# Changing a minibinder against ADP-ribose pyrophosphatase

An arginine on a strand of ADP-ribose pyrophosphatase offered a binder several things at once: a backbone to pair with, a long side chain to lie against, and a positive charge. Around it lay phenylalanines, a methionine, an aspartate and a proline-rich stretch.

Target sequence: MTDMPAPTINASDVRTTAFGDWISVDSRTVQLAGSQSMETHVVRFPAIALIVALDGDDLVLIRQFRFPPQSWVIEAPAGRVEPREDPARTAVRELREETGFQADKVELVGTLRISPHLSDETTYVYAATGLVPGPAHPDKGEFIQRFMVPRGNVRAMVREGRIVDAKTIAALAVCDVI

Starting binder, 74 residues: MKTSSWWKLNNDGTGLLQIFAWEEDDPENVDEVKVYFHFDEDGNLTISVEPSDPELLVIFTPEYLKDLIRLLTQ

Computed backbone of the complex, before any changes:
């Protein structure tokens, strides 16, 4: 094991470029040891709460149209943590809004870094049980289909390329679903 | 009127579709219906809102469904 200390970094003040209401890019000059410098750019957006919701052996999933890949993507329900909102409350709210399910128990089981080379995104992974169905209230512009699958089918769905969302796959692994 | 729904399909071909409906100005008054369905090994689809009542079963063969979809999407 090679346990090296973290590099000492001196950085300029950040310059922020906003893109709409929720994406920005922070740019700064970082001075490295030995008089070298580099420009850094970080894509910023809110933390995400993601919910692995189980009704016994049935896993709640959504199929959502995503404009960047211009395709339908199978995902665990997830949403932005609002300013000053506890991520656990985000998990409960987003599960209800996207799927209509209320959960009796919600537990933080882990966190994920999805693309640390590009973004500071943190995803909080919650496990939810004790599900009660109800009406969903997705945001305007969201195109969502809601369904459950037996958890025993999920590894095959990943292997076959039917589930390709990295956040979802990692969260399922964190929650021991796959 | 607003609606939302979710479904599941079990490994034995049985499934459930649950539909919720409400008015925007009365969102606390939600109507719901459950639609039970079964895809058998021959591809026939049986649906019912009350599976214990055989008179409420509707059965679709694969060929009938194919023809119906073709007619409705022309």
């Amino acid at each position: 094991m090679t346990d090296m200390p973290a590099p000492t970094i001196n950085a300029s003040d950040v310059r922020t470029t906003a893109f709409g209401d929720w994406i920005s890019v922070d740019s700064r000059t970082v001075q490295l040891a030995g008089s070298q410098s580099m420009e850094t750019h970080v894509v910023r957006f809110p933390a995400i709460a993601l919910i692995v919701a189980l009704d016994g052996d049935d896993l709640v999933l959504i199929r959502q149209f995503r404009f960047p890949p211009q395709s339908w993507v199978i995902e665990a329900p997830a949403g932005r943590v609002e300013p000053r909102e506890d991520p656990a409350r985000t998990a409960v709210r987003e599960l209800r809004e996207e799927t209509g399910f209320q959960a009796d128990k919600v537990e933080l089981v882990g966190t994920l870094r999805i693309s640390p080379h590009l973004s500071d995104e943190t995803t909080y992974v919650y496990a939810a049980t004790g599900l009660v169905p109800g009406p969903a209230h997705p945001d305007k512009g969201e195109f969502i289909q809601r369904f459950m699958v037996p958890r025993g089918n999920v590894r095959a769905m990943v292997r076959e390329g039917r589930i390709v969302d990295a956040k979802t796959i990692a969260a399922l692994a964190v929650c021991d679903v796959i | 009127m607003k609606t939302s729904s979710w479904w599941k399909l079990n490994n034995d071909g049985t499934g459930l579709l649950q539909i919720f409906a409400w008015e925007e100005d009365d969102p606390e008054n939600v109507d719901e219906v459950k639609v039970y369905f079964h895809f058998d090994e021959d591809g026939n689809l049986t649906i019912s809102v009350e599976p214990s009542d055989p008179e409420l079963l509707v059965i679709f063969t694969p060929e009938y469904l194919k023809d119906l979809i073709r007619l409705l999407t022309q």

All structures and binding outcomes here are computational predictions, not experimental measurements.

The binder's first strand ran along the target's, with Ser5 and Trp7 hydrogen-bonding through their backbones to target Arg146, and Trp7 also to Met148. Binder Trp6 rested against target Phe101, Pro133, Arg146 and Met148, while binder Phe20, Trp22 and Val30 covered the target's stretch from Pro133 to His137. Each variant was made from, and compared with, the best design to that point, called the working design.

## L9F, F20I and W22Y

The calculation strongly disfavored L9F, F20I and W22Y together. Binder Leu9 had only grazed target Met148 and Pro150, but Phe20 and Trp22, on the second strand, had flanked target Pro135. The variant could not be placed reliably. Proline stacks well on aromatic rings, so removing one ring and shrinking another may have mattered.

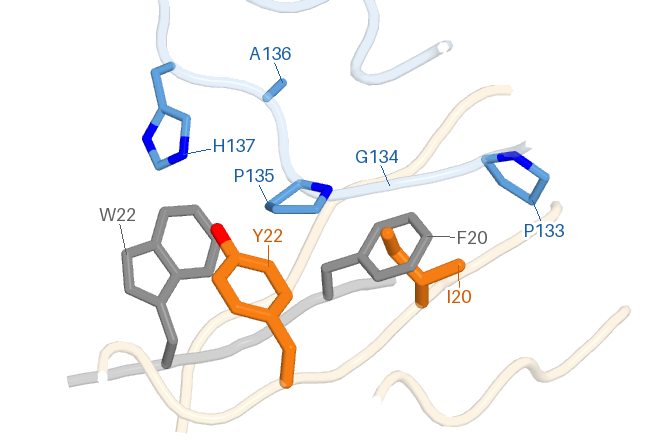
F20I and W22Y near target Pro133 to His137, with old side chains in gray, new ones in orange and target residues in blue. Each close-up shows one of several predicted models, with close polar atoms joined by dashes; the text counts only contacts that most of the models share.

## S4E and N11D

S4E with N11D was predicted to diminish binding sharply. At opposite ends of the first strand, binder Ser4 had hydrogen-bonded to the backbone of target Ala136, and Asn11 to target Asn153. No trustworthy complex emerged. Carboxylates ordinarily cannot donate hydrogen bonds, which might have undermined either contact.

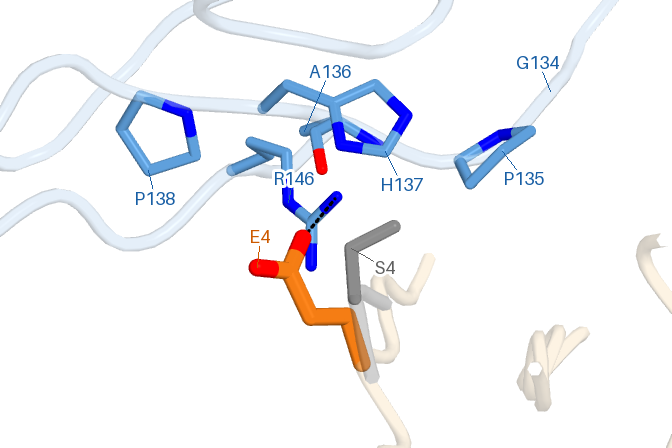
S4E beside target Pro135, Ala136 and Arg146.

## S4T and E32Y

The variant with S4T and E32Y ranked higher and became the working design. Binder Thr4 kept the hydrogen bond and packing with target Ala136 and also reached Arg146, plausibly through its extra methyl group. Position 32, on the third strand, made no lasting target contact before or after. Neither change could be credited alone.

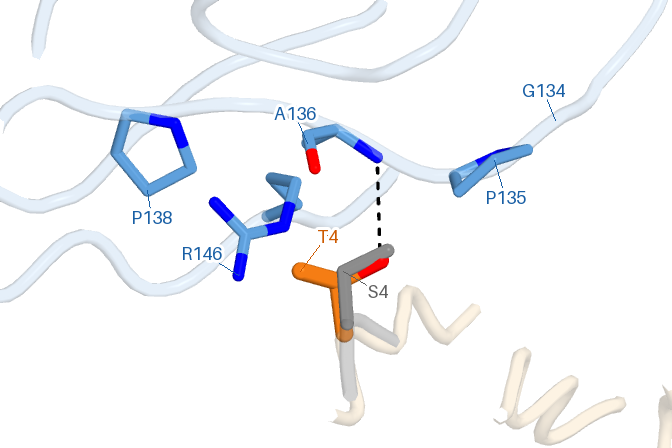
S4T with target Ala136 and Arg146 nearby.

## N11Q and F20S

Computed binding went down steeply with N11Q and F20S, and the binder's placement became uncertain. Glutamine lengthened the amide side chain that had met target Asn153. Serine, small and polar, probably could not replace the ring that had covered target Pro133, Gly134 and Pro135.

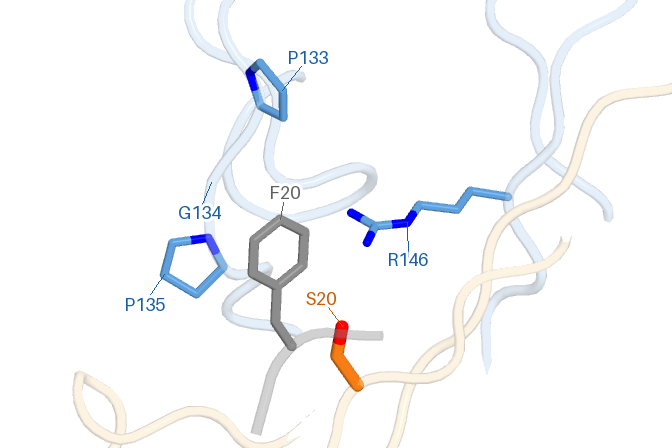
F20S facing target Pro133, Gly134 and Pro135.

## K2M and S5N

K2M with S5N ranked far lower. Binder position 2 stayed clear of the target, and Asn5 kept the backbone hydrogen bond to target Arg146. Binder Thr4 no longer leaned on that arginine, but so small a difference did not readily explain the drop.

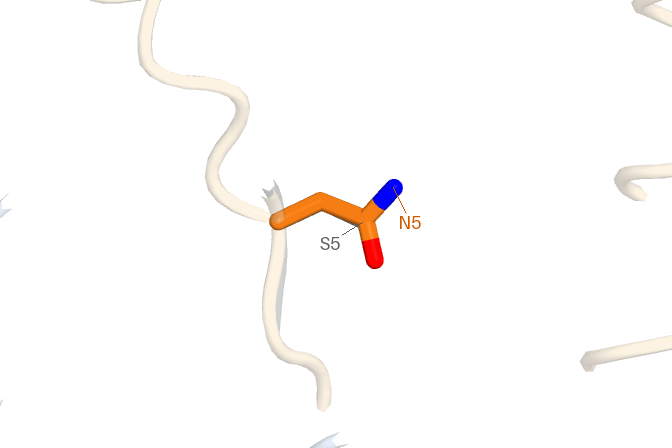
S5N, with no target residue near enough to draw.

## T4S, Y32E and Y36D

T4S, Y32E and Y36D were expected to enhance affinity, and this variant became the working design. The first two changes restored starting residues, leaving only Y36D new. Binder Ser4 still held target Ala136 but gave up threonine's contact with Arg146. Positions 32 and 36, on the third strand, had no persistent target contact in either form, so the contacts did not account for the gain.

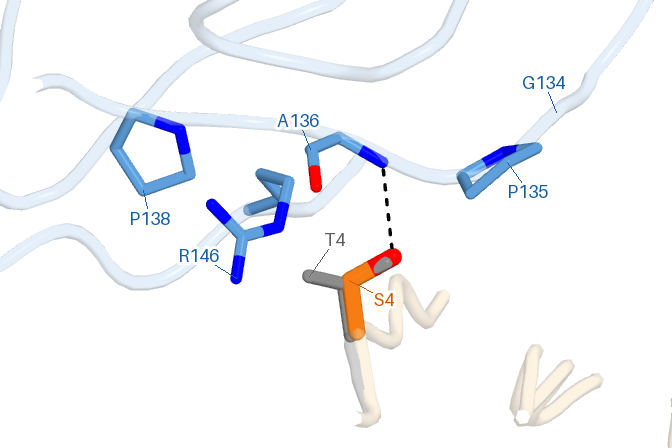
T4S beside target Ala136 and Arg146.

## S5G, K8R and F20V

Combining S5G, K8R and F20V was predicted to diminish binding greatly, and left no dependable model of the complex. Binder Lys8 had formed a salt bridge with target Asp58 while lying along Met148; arginine preserved its charge but not its shape. Glycine may also have loosened the first strand, and valine offered less surface than Phe20 to the target's prolines.

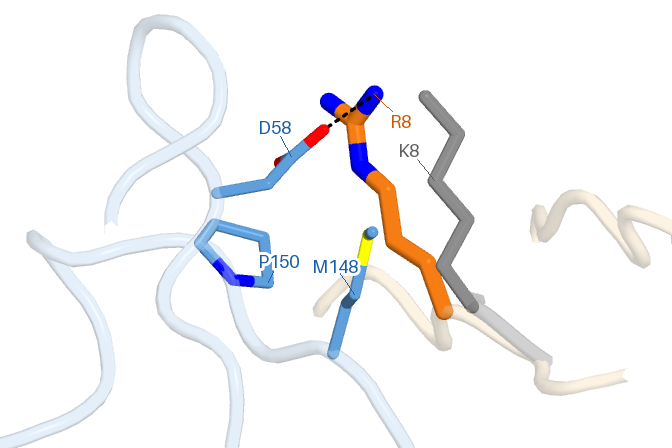
K8R among target Asp58, Met148 and Pro150.

## S5Y and N10D

The calculation disfavored S5Y with N10D. Binder Tyr5 retained the backbone bond to target Arg146. Asn10 had merely brushed target Asp58, whereas Asp10 put a negative charge close to it. Repulsion was a reasonable inference, although the tyrosine could have contributed.

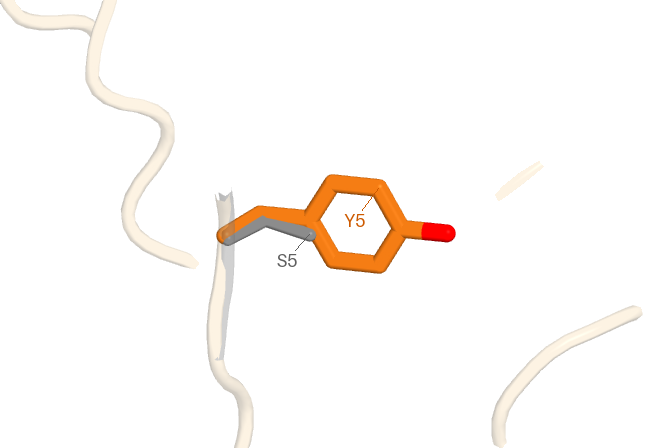
S5Y, with no target residue within drawing distance.

## K8I, W22R and V30R

K8I, W22R and V30R together were expected to reduce affinity severely. Isoleucine could not form a salt bridge with target Asp58. Binder Trp22 had lain against target Pro135 and His137, and loop residue Val30 against Pro135, so the arginines brought charge to a largely nonpolar contact. No convincing binding arrangement remained.

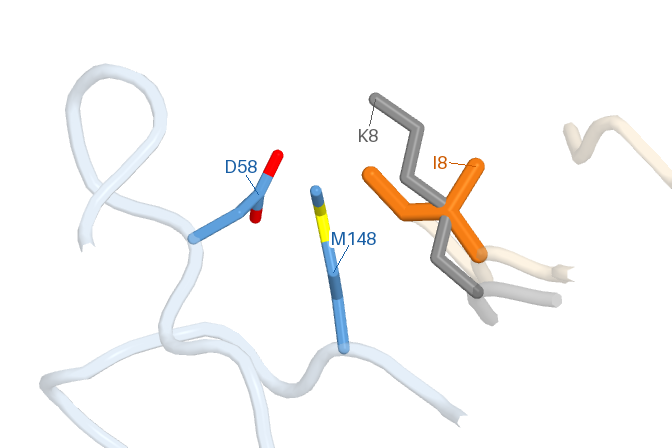
K8I near target Asp58 and Met148, with the variant overlaid on the earlier design's pose.

## S4V, S5W and K8L

With S4V, S5W and K8L, computed binding fell a long way, and the model could not settle on a complex. Valine lacked the hydroxyl of binder Ser4, tryptophan added bulk to the pairing strand, and leucine had no charge for target Asp58. Added hydrophobicity apparently did not make up for the missing polar groups.

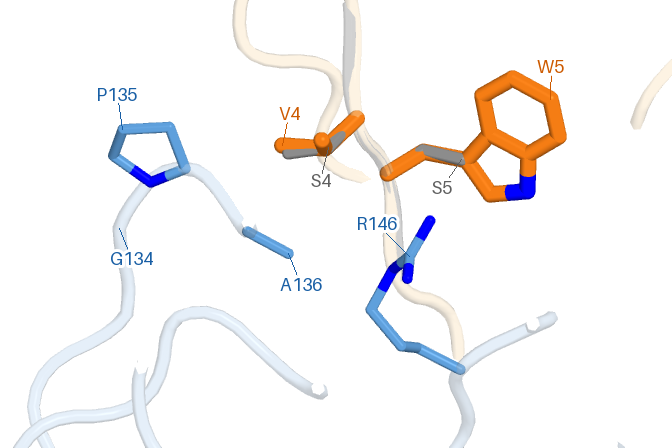
S4V and S5W near target Ala136 and Arg146, superimposed on the earlier design's pose.

## S4D, S5Y and N29D

The variant carrying S4D, S5Y and N29D ranked much lower. Binder Asp4 kept its contacts with target Ala136, touched Pro135 and gained a salt bridge to Arg146. Tyr5 retained its backbone bond, and loop position 29 remained out of steady contact. However, binder Trp7 lost its backbone hydrogen bond to Arg146, suggesting that the new salt bridge could not offset disturbed strand pairing.

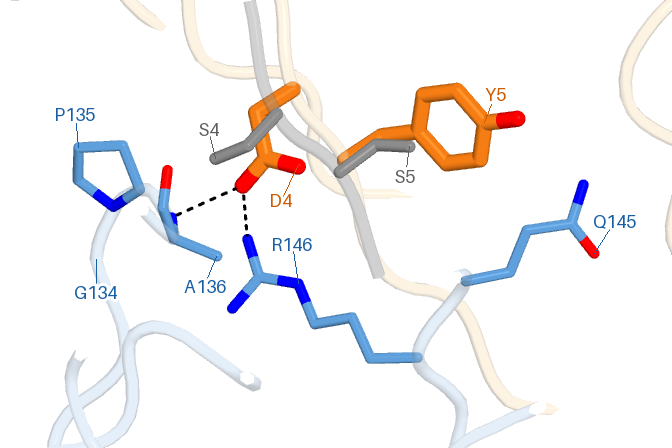
S4D and S5Y beside target Pro135, Ala136 and Arg146.

## W7E and N10K

W7E with N10K was heavily disfavored by the calculation, which found no reliable placement. Binder Trp7 had paired with the target strand while its ring lay on Phe147. Glutamate lacked that ring and is a poorer strand former. Any attraction between binder Lys10 and target Asp58 was apparently insufficient.

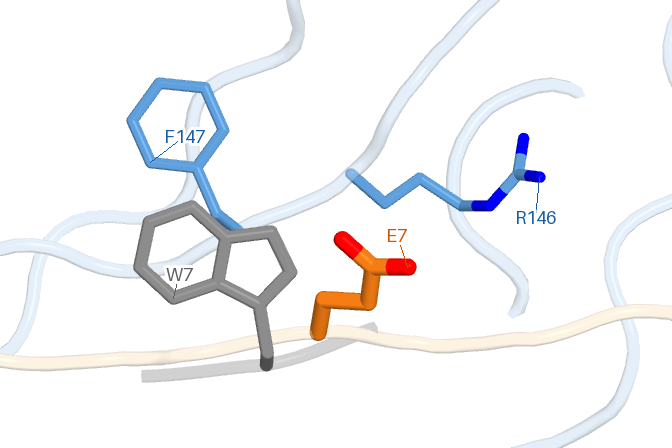
W7E by target Arg146 and Phe147, overlaid on the earlier design's pose.

## K2M and V58E

K2M with V58E left computed binding about level, and the working design was kept. Neither binder position 2 nor binder position 58, in the first helix, engaged the target steadily before or after. Methionine at position 2 thus appeared tolerable in this setting.

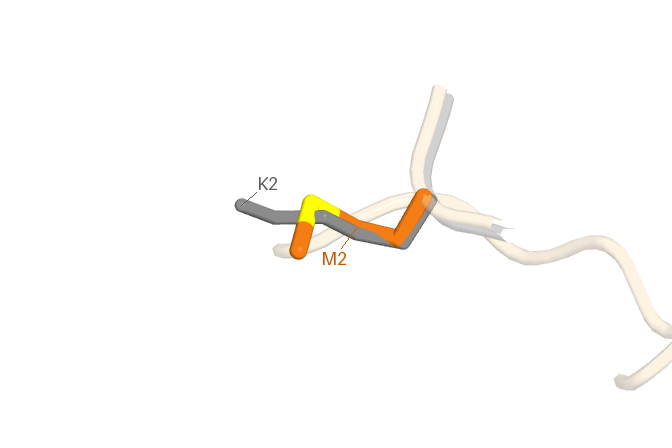
K2M, with no target residue close enough to show.

## S4G, K8P and N11H

S4G, K8P and N11H were predicted to diminish binding drastically, and no credible complex was obtained. They replaced the binder's polar partners for target Ala136, Asp58 and Asn153 all at once. Proline also lacks a backbone NH and may have distorted the first strand.

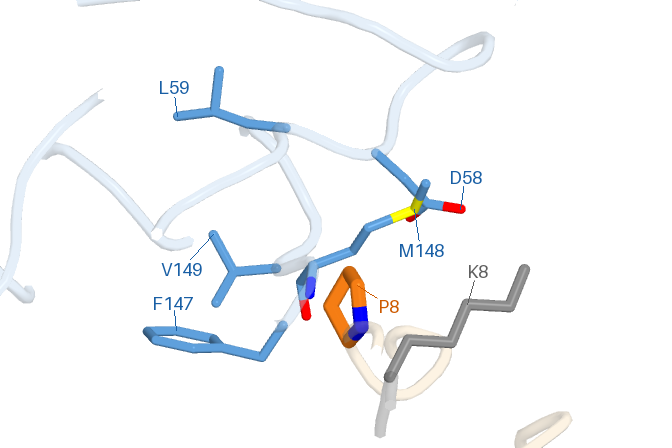
K8P near target Asp58, Phe147 and Met148, placed on the earlier design's pose.

## S5N, Q18E and L71E

The variant with S5N, Q18E and L71E ranked about the same, so it was not adopted. Binder Asn5 preserved the backbone bond to target Arg146, position 18 still only skimmed Pro133, and position 71, in the second helix, stayed off the interface. K2M and S5N had now each appeared without penalty, so their earlier drop may have depended on their combination or on that earlier working design.

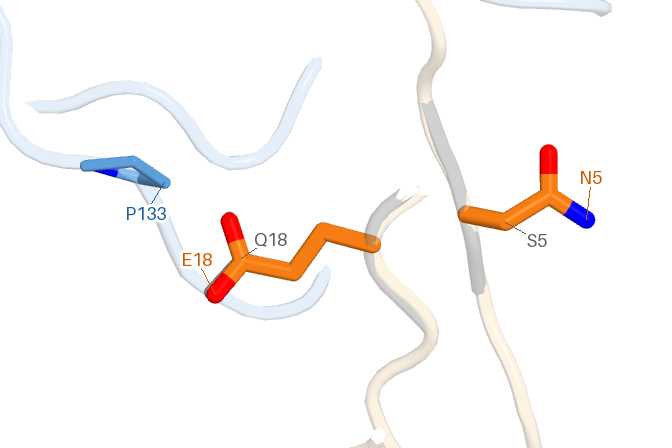
S5N and Q18E, shown with target Pro133.

## K8D and L9E

Computed binding went far down with K8D and L9E, and the binder's position became doubtful. Aspartate reversed the charge that had paired with target Asp58, probably turning attraction into repulsion. Glutamate added another acid where binder Leu9 had lightly met target Met148 and Pro150.

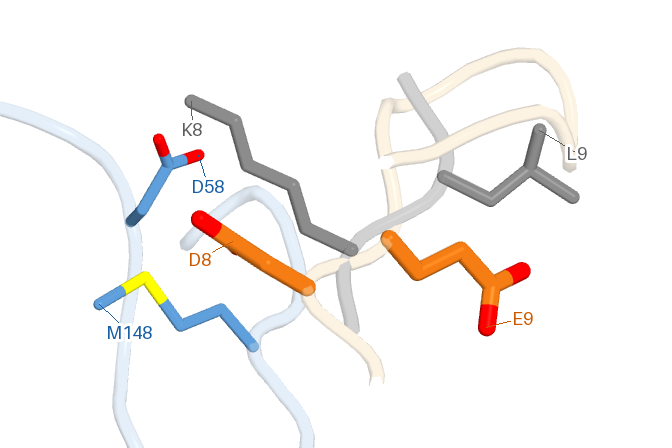
K8D and L9E near target Asp58 and Met148, laid over the earlier design's pose.

## N10K, Q18E and F20K

N10K, Q18E and F20K ranked far below the working design and gave no dependable complex. Binder positions 10 and 18 had been marginal contacts, and Q18E had already been tolerated. Suspicion fell mainly on replacing the flat ring over target Pro133 to Pro135 with a flexible, charged lysine, though N10K was not cleared.

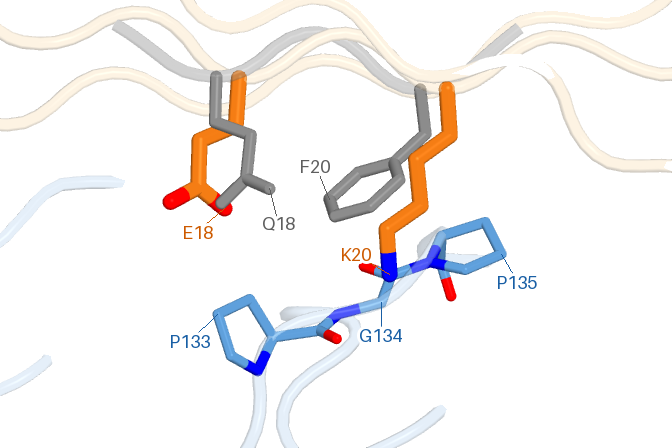
F20K and Q18E near target Pro133 to Pro135, superimposed on the earlier design's pose.

## W7F and F20L

W7F with F20L was expected to reduce affinity greatly. Both changes conserved hydrophobicity, yet the variant could not be positioned with confidence. A smaller ring against target Phe147 and a branched chain against the prolines may have fitted less well, suggesting that size and shape mattered at one or both positions.

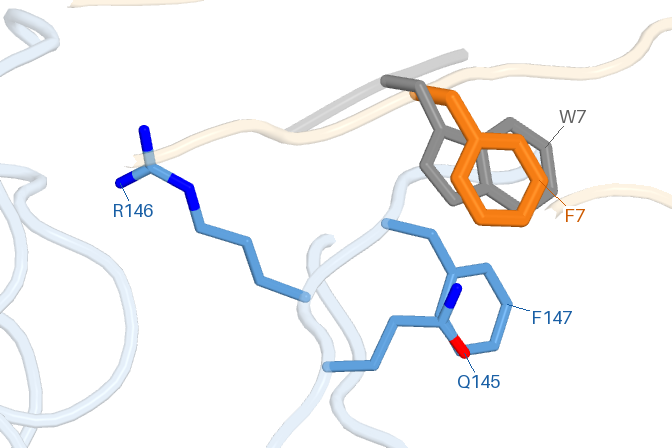
W7F beside target Arg146 and Phe147.

## The final design

The best design overall came from T4S, Y32E and Y36D.

Final sequence: MKTSSWWKLNNDGTGLLQIFAWEEDDPENVDEVKVDFHFDEDGNLTISVEPSDPELLVIFTPEYLKDLIRLLTQ

It ranked far higher than the start, and its interface was predicted with confidence. Because Y36D was the only net difference, that computed gain belonged to it. The interface contacts were unchanged, so an indirect effect on the binder's sheet was possible but unproven.

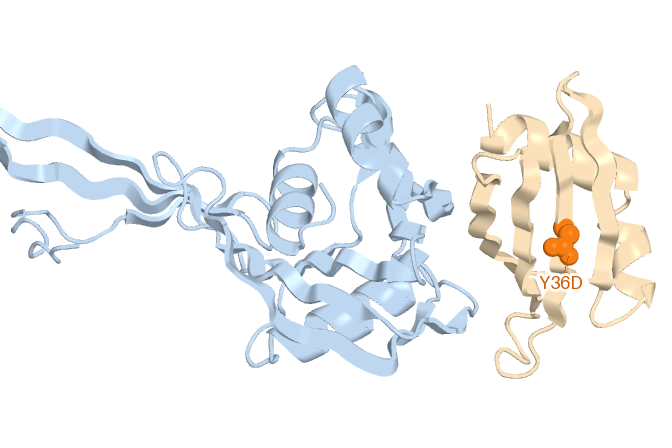
The final complex, with the target in pale blue, the binder in pale orange and the side chain that differs from the start as orange spheres.

## What this target wants from a binder

The predictions favored a binder strand paired with target Arg146 and Met148 through positions 5 and 7. They favored aromatic side chains around it: Trp7 on target Phe147, and Phe20 and Trp22, helped by Val30, over the proline-rich stretch. Binder Trp6 sat centrally against target Phe101, Pro133, Arg146 and Met148, but was never changed.

The preferred polar partners were a small hydroxyl side chain at position 4 for target Ala136, lysine at 8 for Asp58, and asparagine at 11 for Asn153. Away from the interface, aspartate was favored over tyrosine at binder position 36.

The calculations argued against shrinking or charging the aromatic contacts, replacing Lys8, putting acids near target Asp58, and gaining a salt bridge at the cost of strand pairing. Since every variant combined changes, these interface preferences were inferred from recurring patterns rather than isolated one by one.